Side-chain swaps in a minibinder against a DUF2750 domain-containing protein

The target is a DUF2750 domain-containing protein from Solirubrobacter.

Target sequence: MSTTEELQKRYDAWVDAVLAGGEIWIVGDDEHNTVFEDPEEDRDLNLLFSSRADAERHPEHGQVQAPPLPLADFPEVLDRVEARGEGLALWHGESWIVADPGPLAAELRERRGP

Starting binder sequence: MSEEKLKKVIRVIKENKKEIFYKDDEGRLKVRTKYKFLKELFEENGVDASDFTKEDLDYIINLILLYFKPFN

All structures and binding effects described here are computed, and none has been measured.

The first mutant, Lys30His with Thr33Val, is computed to be strongly unfavorable against the starting design, which serves as the reference until a mutant improves on it. In the reference, binder Lys30 forms a salt bridge with target Asp44, and binder Thr33 hydrogen-bonds to the backbone of target Glu37. Histidine is mostly uncharged and valine lacks a hydroxyl, so either loss could matter, but the mutant has no reliable pose to inspect.

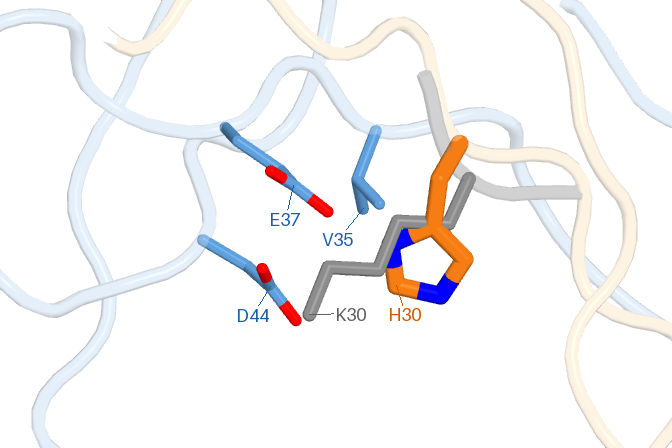
Lys30His beside target Val35, Glu37 and Asp44, with the old side chain gray, the new one orange and target residues blue. Each close-up shows one of several predicted models, with close polar atoms joined by dashes; the text goes by what most predictions agree on, which may be fewer bonds.

Combining Val31Ile, Thr33Met and Leu66Phe is also computed to be highly unfavorable. The original residues lie against target Phe36 (binder positions 31 and 33) and Trp91 (binder position 66). All the replacements are larger, and methionine removes the threonine hydroxyl. Crowding or a lost hydrogen bond is plausible, although the binder cannot be placed with confidence.

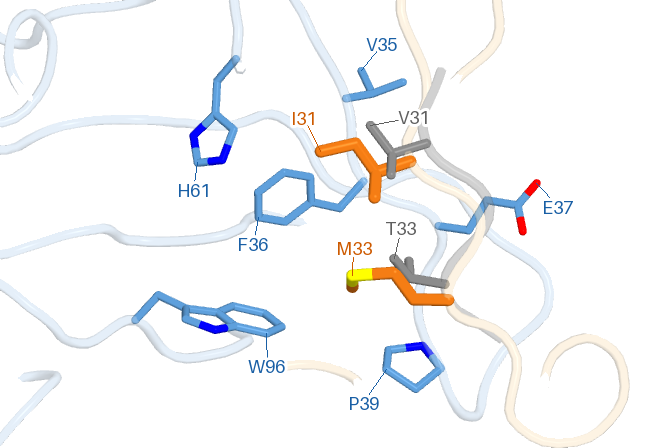
Val31Ile and Thr33Met near target Val35, Phe36 and Glu37.

Glu26Ile with Asn62Thr is computed to be favorable, and this mutant becomes the reference. Binder Ile26 keeps the backbone hydrogen bond to target His32 while removing a negative charge near an acidic target. In the binder's third helix, Thr62 preserves the hydrogen bond to target Trp96 and adds packing against Trp91, and binder Asp58 now rests on Trp96. Either swap could supply the gain.

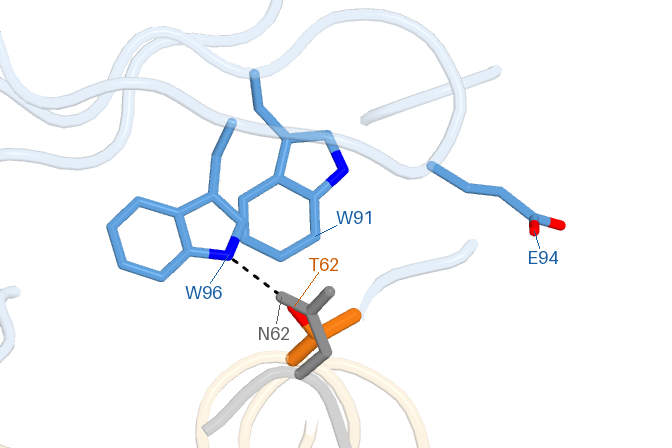
Asn62Thr with target Trp91, Glu94 and Trp96.

The mutant carrying Val31Ile, Asp58Asn and Leu65Tyr is computed to be favorable, and all three swaps are carried forward. Binder Leu65 touches target Phe36 and Trp91, whereas tyrosine also reaches Leu47, Phe49 and His61, with a backbone hydrogen bond to His61. Binder Ile31 keeps the strand pairing with target Val35 and Glu37, and binder Asn58 only grazes target Trp96. Better filling of a largely aromatic patch by tyrosine is the likeliest explanation, though that swap is not isolated.

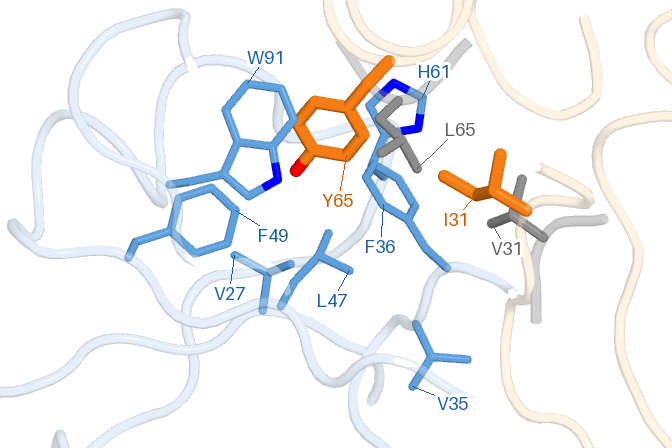
Leu65Tyr and Val31Ile among target Phe36, Leu47, Phe49, His61 and Trp91.

Ile26Val together with Arg32Leu is computed to be unfavorable. Binder Val26 still touches target His32 but loses the backbone hydrogen bond to it. Binder Leu32 lies against target Glu37 as arginine does, yet offers that acid no positive charge. Both changes may contribute, and neither is kept.

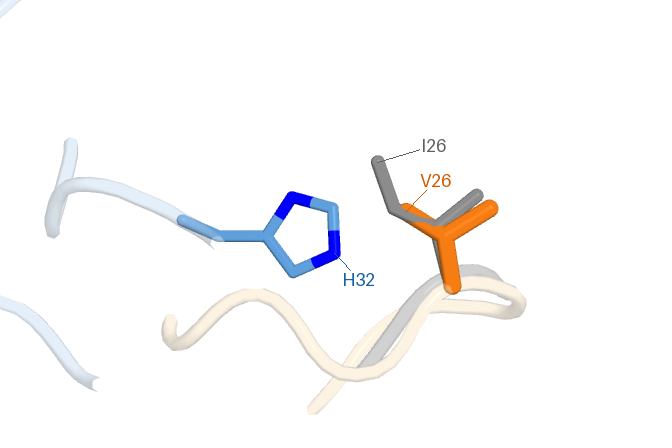
Ile26Val next to target His32.

In the binder's first strand, the pair Tyr22Arg and Lys23Arg is computed to be favorable and joins the reference. Position 22 gives up its hydrogen bond to target Glu37, while Arg23 forms a salt bridge with target Asp29 that the lysine had ceased to make. Binder Arg28 also regains a bridge to target Glu86. These pairings and the added positive charge appear to outweigh the lost bond and the renewed approach of binder Asp24 to target Asp44.

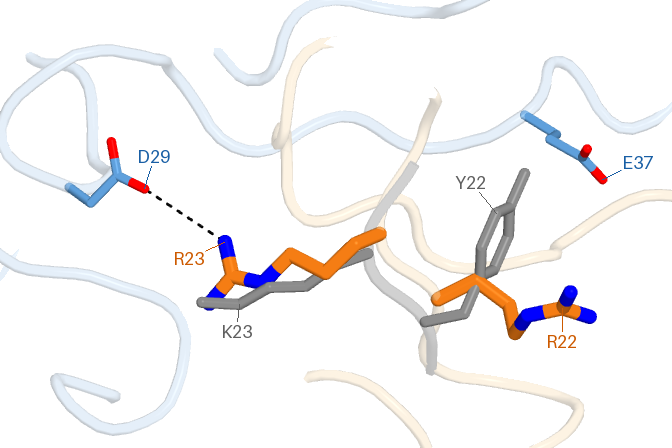
Lys23Arg and Tyr22Arg with target Asp29 and Glu37.

Lys34Glu, joined by the reversions Asn58Asp and Tyr65Leu, is computed to be unfavorable, so the reference stands. Binder Leu65 no longer packs against target Leu47, Phe49 or His61, which supports a role for the tyrosine ring. Binder Glu34 loses the lysine's hydrogen bonds to the backbone of target Asp38 and Glu41 and puts a negative charge beside Glu37. Poorer packing and repulsion may share the cost.

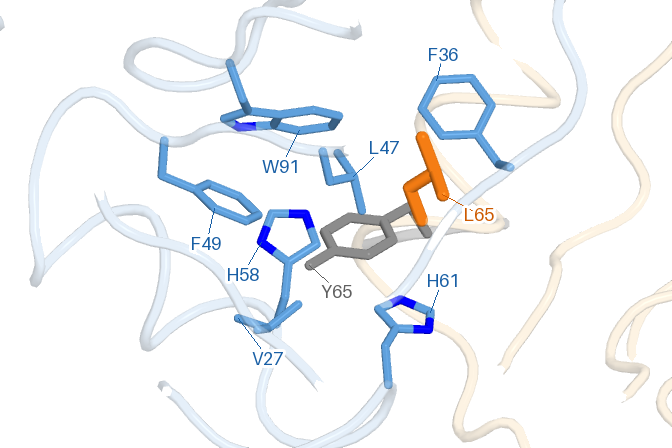
Tyr65Leu facing target Phe36, Leu47, Phe49, His61 and Trp91.

Leu29His with Tyr35Ala is computed to be roughly neutral and is not adopted. Binder His29 retains the leucine's contacts with target Thr34 and His61 and its backbone pairing with Val35. Binder Ala35 loses contact with target Glu40 but keeps the backbone hydrogen bond to Pro39. These positions may work largely through their main chains, although new hydrogen bonds from binder Asn58 to target Arg10 and Trp96 could mask a loss.

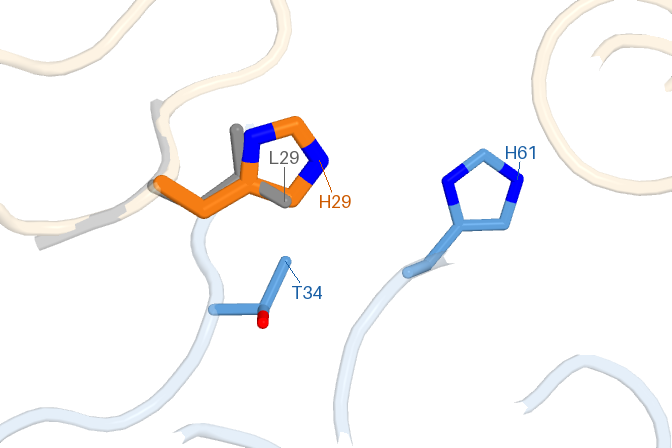
Leu29His beside target Thr34 and His61.

An unfavorable effect is computed for Tyr35Asp with Lys69Trp. Binder Asp35 holds the backbone bond to target Pro39 but brings its carboxylate close to Glu40. Binder Trp69 extends the lysine's contact with target Glu60 to His58 and Pro59, without a net benefit. Since alanine appears tolerated at position 35, repulsion is a more likely cause than the missing ring.

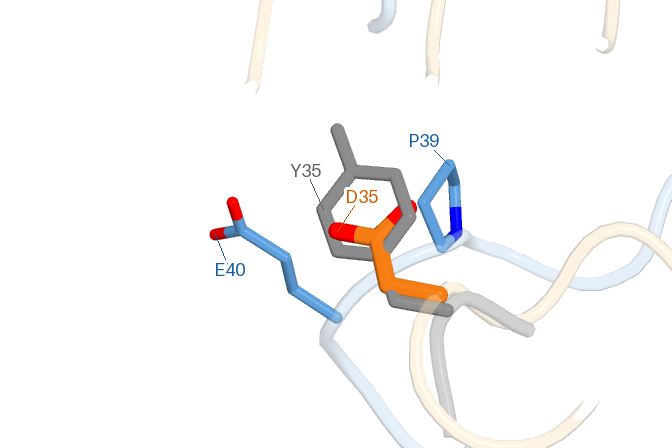
Tyr35Asp near target Pro39 and Glu40.

Arg28Tyr plus Lys54Asp is computed to be very unfavorable, and no dependable complex emerges. In the reference, binder Arg28 forms salt bridges with target Asp44 and Glu86, and binder Lys54 pairs with target Glu40. Tyrosine cannot replace the arginine's charge and aspartate reverses the lysine's, so the match to the acidic surface probably suffers at both sites.

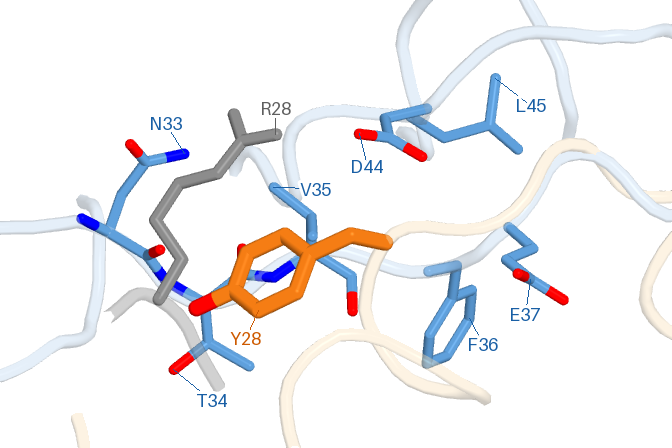
Arg28Tyr overlaid on the reference pose, with target Val35, Glu37 and Asp44.

The Arg28Leu and Lys34Leu mutant is likewise computed to be strongly unfavorable. Leucine can reproduce neither the salt bridges of binder Arg28 nor the hydrogen bonds from binder Lys34 to the target backbone at Asp38 and Glu41. The placement of this mutant is uncertain, but hydrophobic bulk seems a poor substitute for these basic groups.

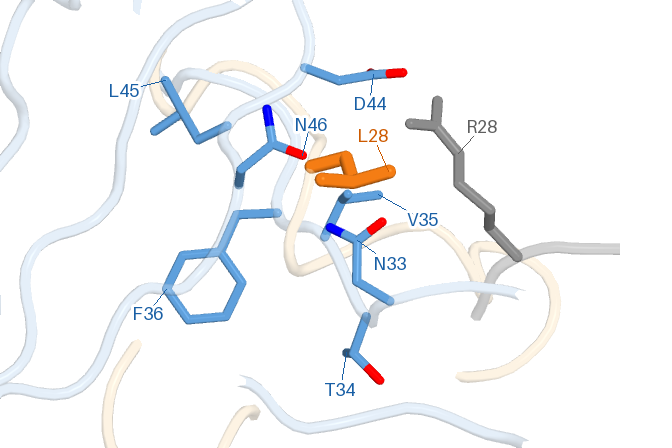
Arg28Leu superimposed on the reference pose, near target Asn33, Val35 and Asp44.

For Ile31Asn with Lys54Arg, the effect is computed to be sharply unfavorable, with no trustworthy pose. Arginine preserves the charge that faces target Glu40, so suspicion falls mainly on binder position 31. Isoleucine there covers target Phe36 from within the paired strand, and a polar amide would suit that ring poorly. A cost from the arginine cannot be excluded.

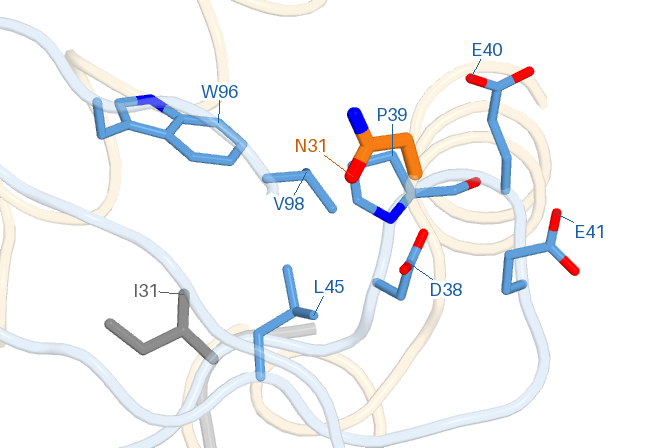
Ile31Asn laid over the reference pose, with target Asp38, Pro39 and Trp96.

Together, Leu29Trp, Thr33Leu and Leu66Asn are computed to be highly unfavorable. Binder Trp29 keeps its strand pairing but loses target His61, and binder Leu33 has no side-chain hydroxyl to offer the backbone of target Glu37. Binder Asn66 trades packing against target His58, Trp91 and Glu94 for hydrogen bonds to His58 and the Glu94 backbone. The new polar contacts apparently fail to repay these losses.

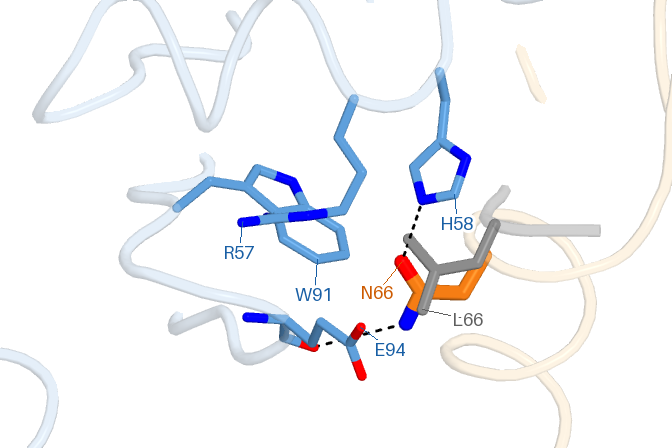
Leu66Asn among target Arg57, His58, Trp91 and Glu94.

Tyr65Asn with Leu66Ile is computed to be unfavorable. Binder Asn65 hydrogen-bonds to target His61 and still touches Phe36 and Trp91, but falls short of Leu47 and Phe49. Binder Ile66 loses target His58, and the following binder loop lets go of target Glu60 and His61 at Phe68 and Pro70. The shape of this helix end may therefore help to seat the loop as well.

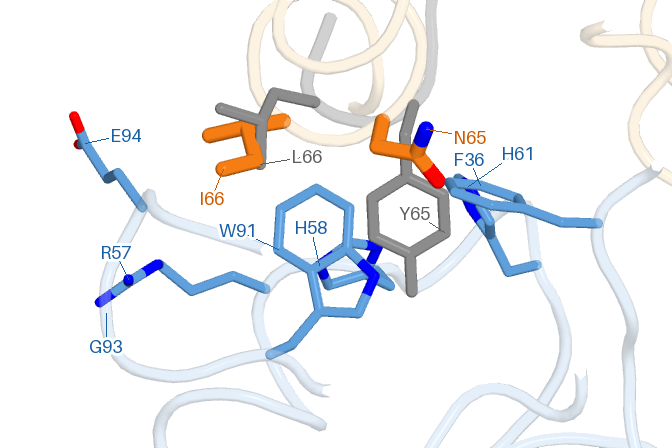
Tyr65Asn and Leu66Ile with target Phe36, His58, His61 and Trp91.

In the same helix, Ile61Lys with Leu66Gln is computed to be very unfavorable. Binder Lys61 stays against target Trp96 but leaves Phe36, while binder Gln66 keeps target His58 but leaves Trp91. Binder Thr33 also loses its contact with Phe36. A new salt bridge from binder Arg32 to target Glu37 does not compensate, which suggests that this helix face needs nonpolar side chains despite the target's overall acidity.

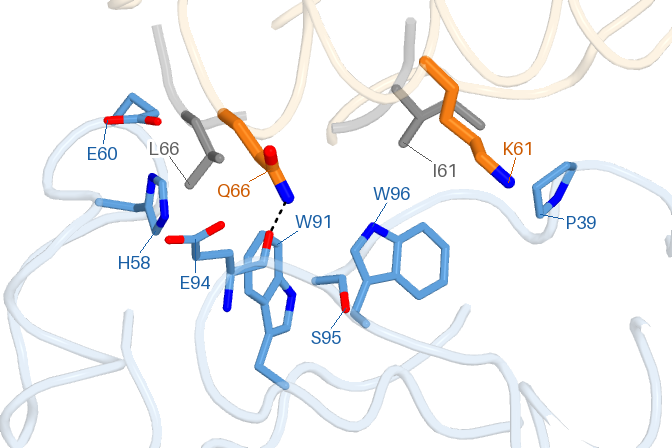
Leu66Gln and Ile61Lys near target His58, Trp91, Glu94 and Trp96.

A strongly unfavorable result is computed for Gly27Ala, Lys34Glu and Tyr35Trp, and the binding geometry is unresolved. Glutamate at binder position 34 would again face the acidic target stretch from Glu37 to Asp42. Binder Gly27 only brushes target Asp29 and His32, but it may allow a backbone shape that alanine resists. Tryptophan adds bulk near target Pro39, and these effects cannot be separated.

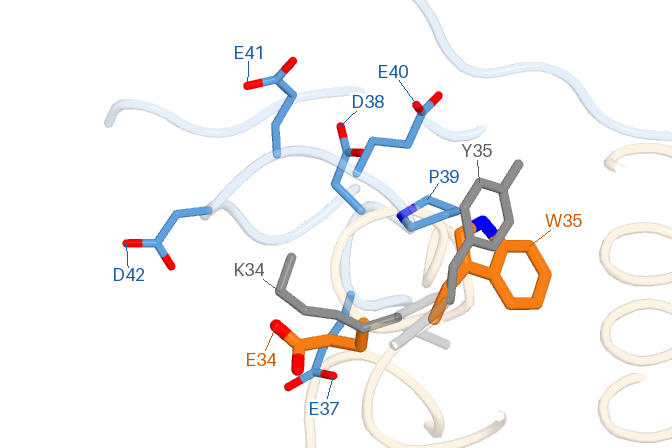
Lys34Glu and Tyr35Trp overlaid on the reference pose, along target Glu37 to Asp42.

Ile26Leu with Arg28Ser is computed to be severely unfavorable and gives no convincing pose. Leucine keeps the hydrophobic character beside target His32, whereas serine is short and uncharged, and so unsuited to linking target Asp44 and Glu86. This agrees with the other replacements of binder Arg28, although each comes with a second swap.

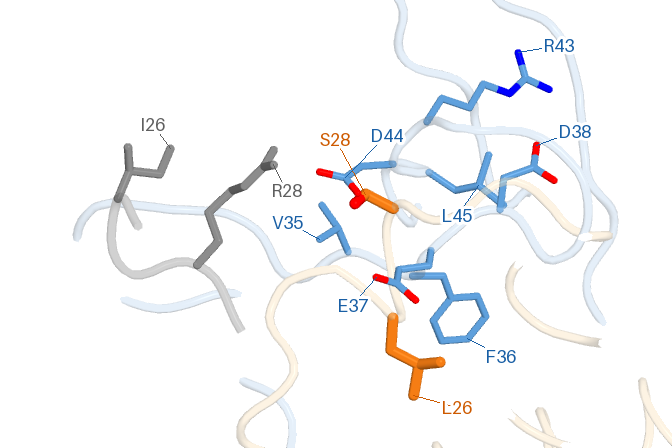
Arg28Ser and Ile26Leu placed on the reference pose, with target Val35, Glu37 and Asp44.

Pairing Tyr35Met with Lys54His is computed to be highly unfavorable, again without a reliable placement. Histidine would probably weaken the salt bridge from binder position 54 to target Glu40, while methionine could in principle keep the backbone bond to target Pro39. The reference contacts do not readily explain so large an effect.

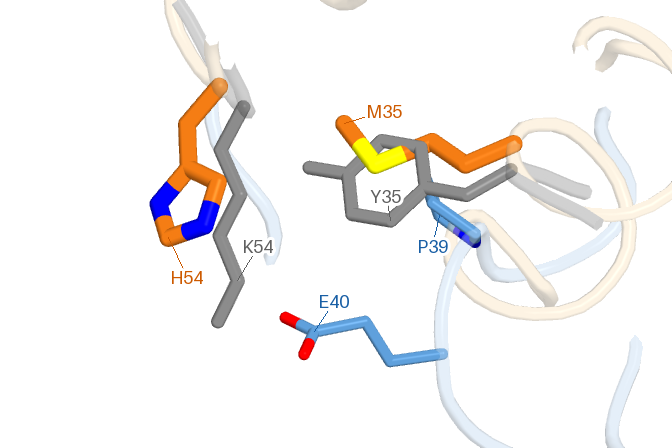
Tyr35Met and Lys54His superimposed on the reference pose, beside target Pro39 and Glu40.

The mutant with Arg32Tyr, Thr33Tyr and Phe68His is computed to be strongly unfavorable, and its pose is uncertain. The tyrosines remove a positive charge beside target Glu37 and replace the compact threonine at target Phe36 with a bulky ring, whose hydroxyl probably sits too far out to make the same bond. Binder Phe68 bonds to target His61 through its backbone, so the effect of that swap is unclear.

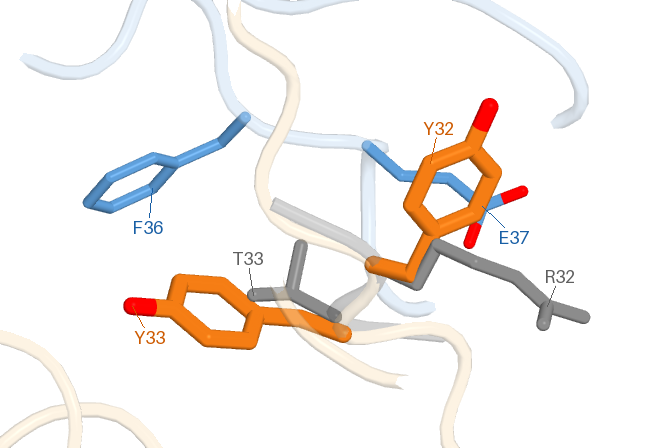
Thr33Tyr and Arg32Tyr with target Phe36 and Glu37.

The best design overall is the reference carrying Tyr22Arg, Lys23Arg, Glu26Ile, Val31Ile, Asp58Asn, Asn62Thr and Leu65Tyr. Its binding is computed to be far more favorable than that of the starting design.

Final binder sequence: MSEEKLKKVIRVIKENKKEIFRRDDIGRLKIRTKYKFLKELFEENGVDASDFTKEDLNYIITLIYLYFKPFN

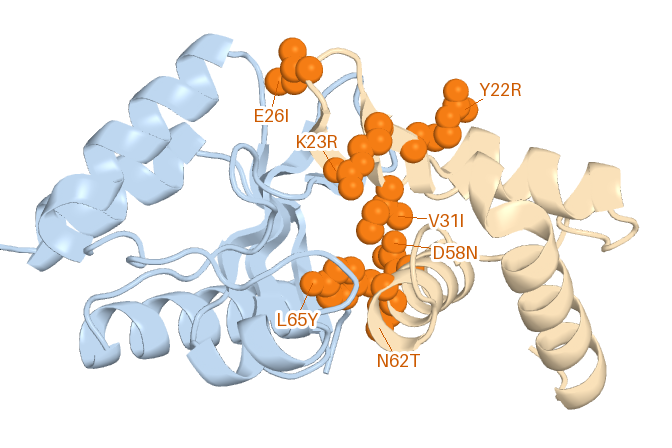
The whole final complex, with the target pale blue, the binder pale orange and side chains that differ from the start shown as orange spheres.

The predictions favor a binder that pairs its second strand, through positions 29 and 31, with the backbone of target Val35 and Glu37, and covers the neighboring aromatic surface with its third helix. On the binder, this means a branched hydrophobic residue at 31, isoleucine at 61 and leucine at 66, facing target Phe36, Trp96 and Trp91. Tyrosine is favored at 65, where it reaches target Leu47 and Phe49. Threonine suits 33 and 62, bonding to the target's Glu37 backbone and Trp96 respectively, and isoleucine suits 26, beside target His32.

Around this core, the predictions favor basic binder residues: Arg28 for target Asp44 and Glu86, Arg23 for Asp29, Lys30 for Asp44, Lys54 for Glu40, and Lys34 for the backbone of the acidic loop. Histidine at binder position 29 and alanine at 35 appear tolerated together. The predictions argue against acidic side chains at 34, 35 and 54, polar ones at 31, 61 and 66, and replacement of Arg28 or Thr33. Because every mutant combines swaps, these preferences are inferences, best supported where different substitutions point the same way.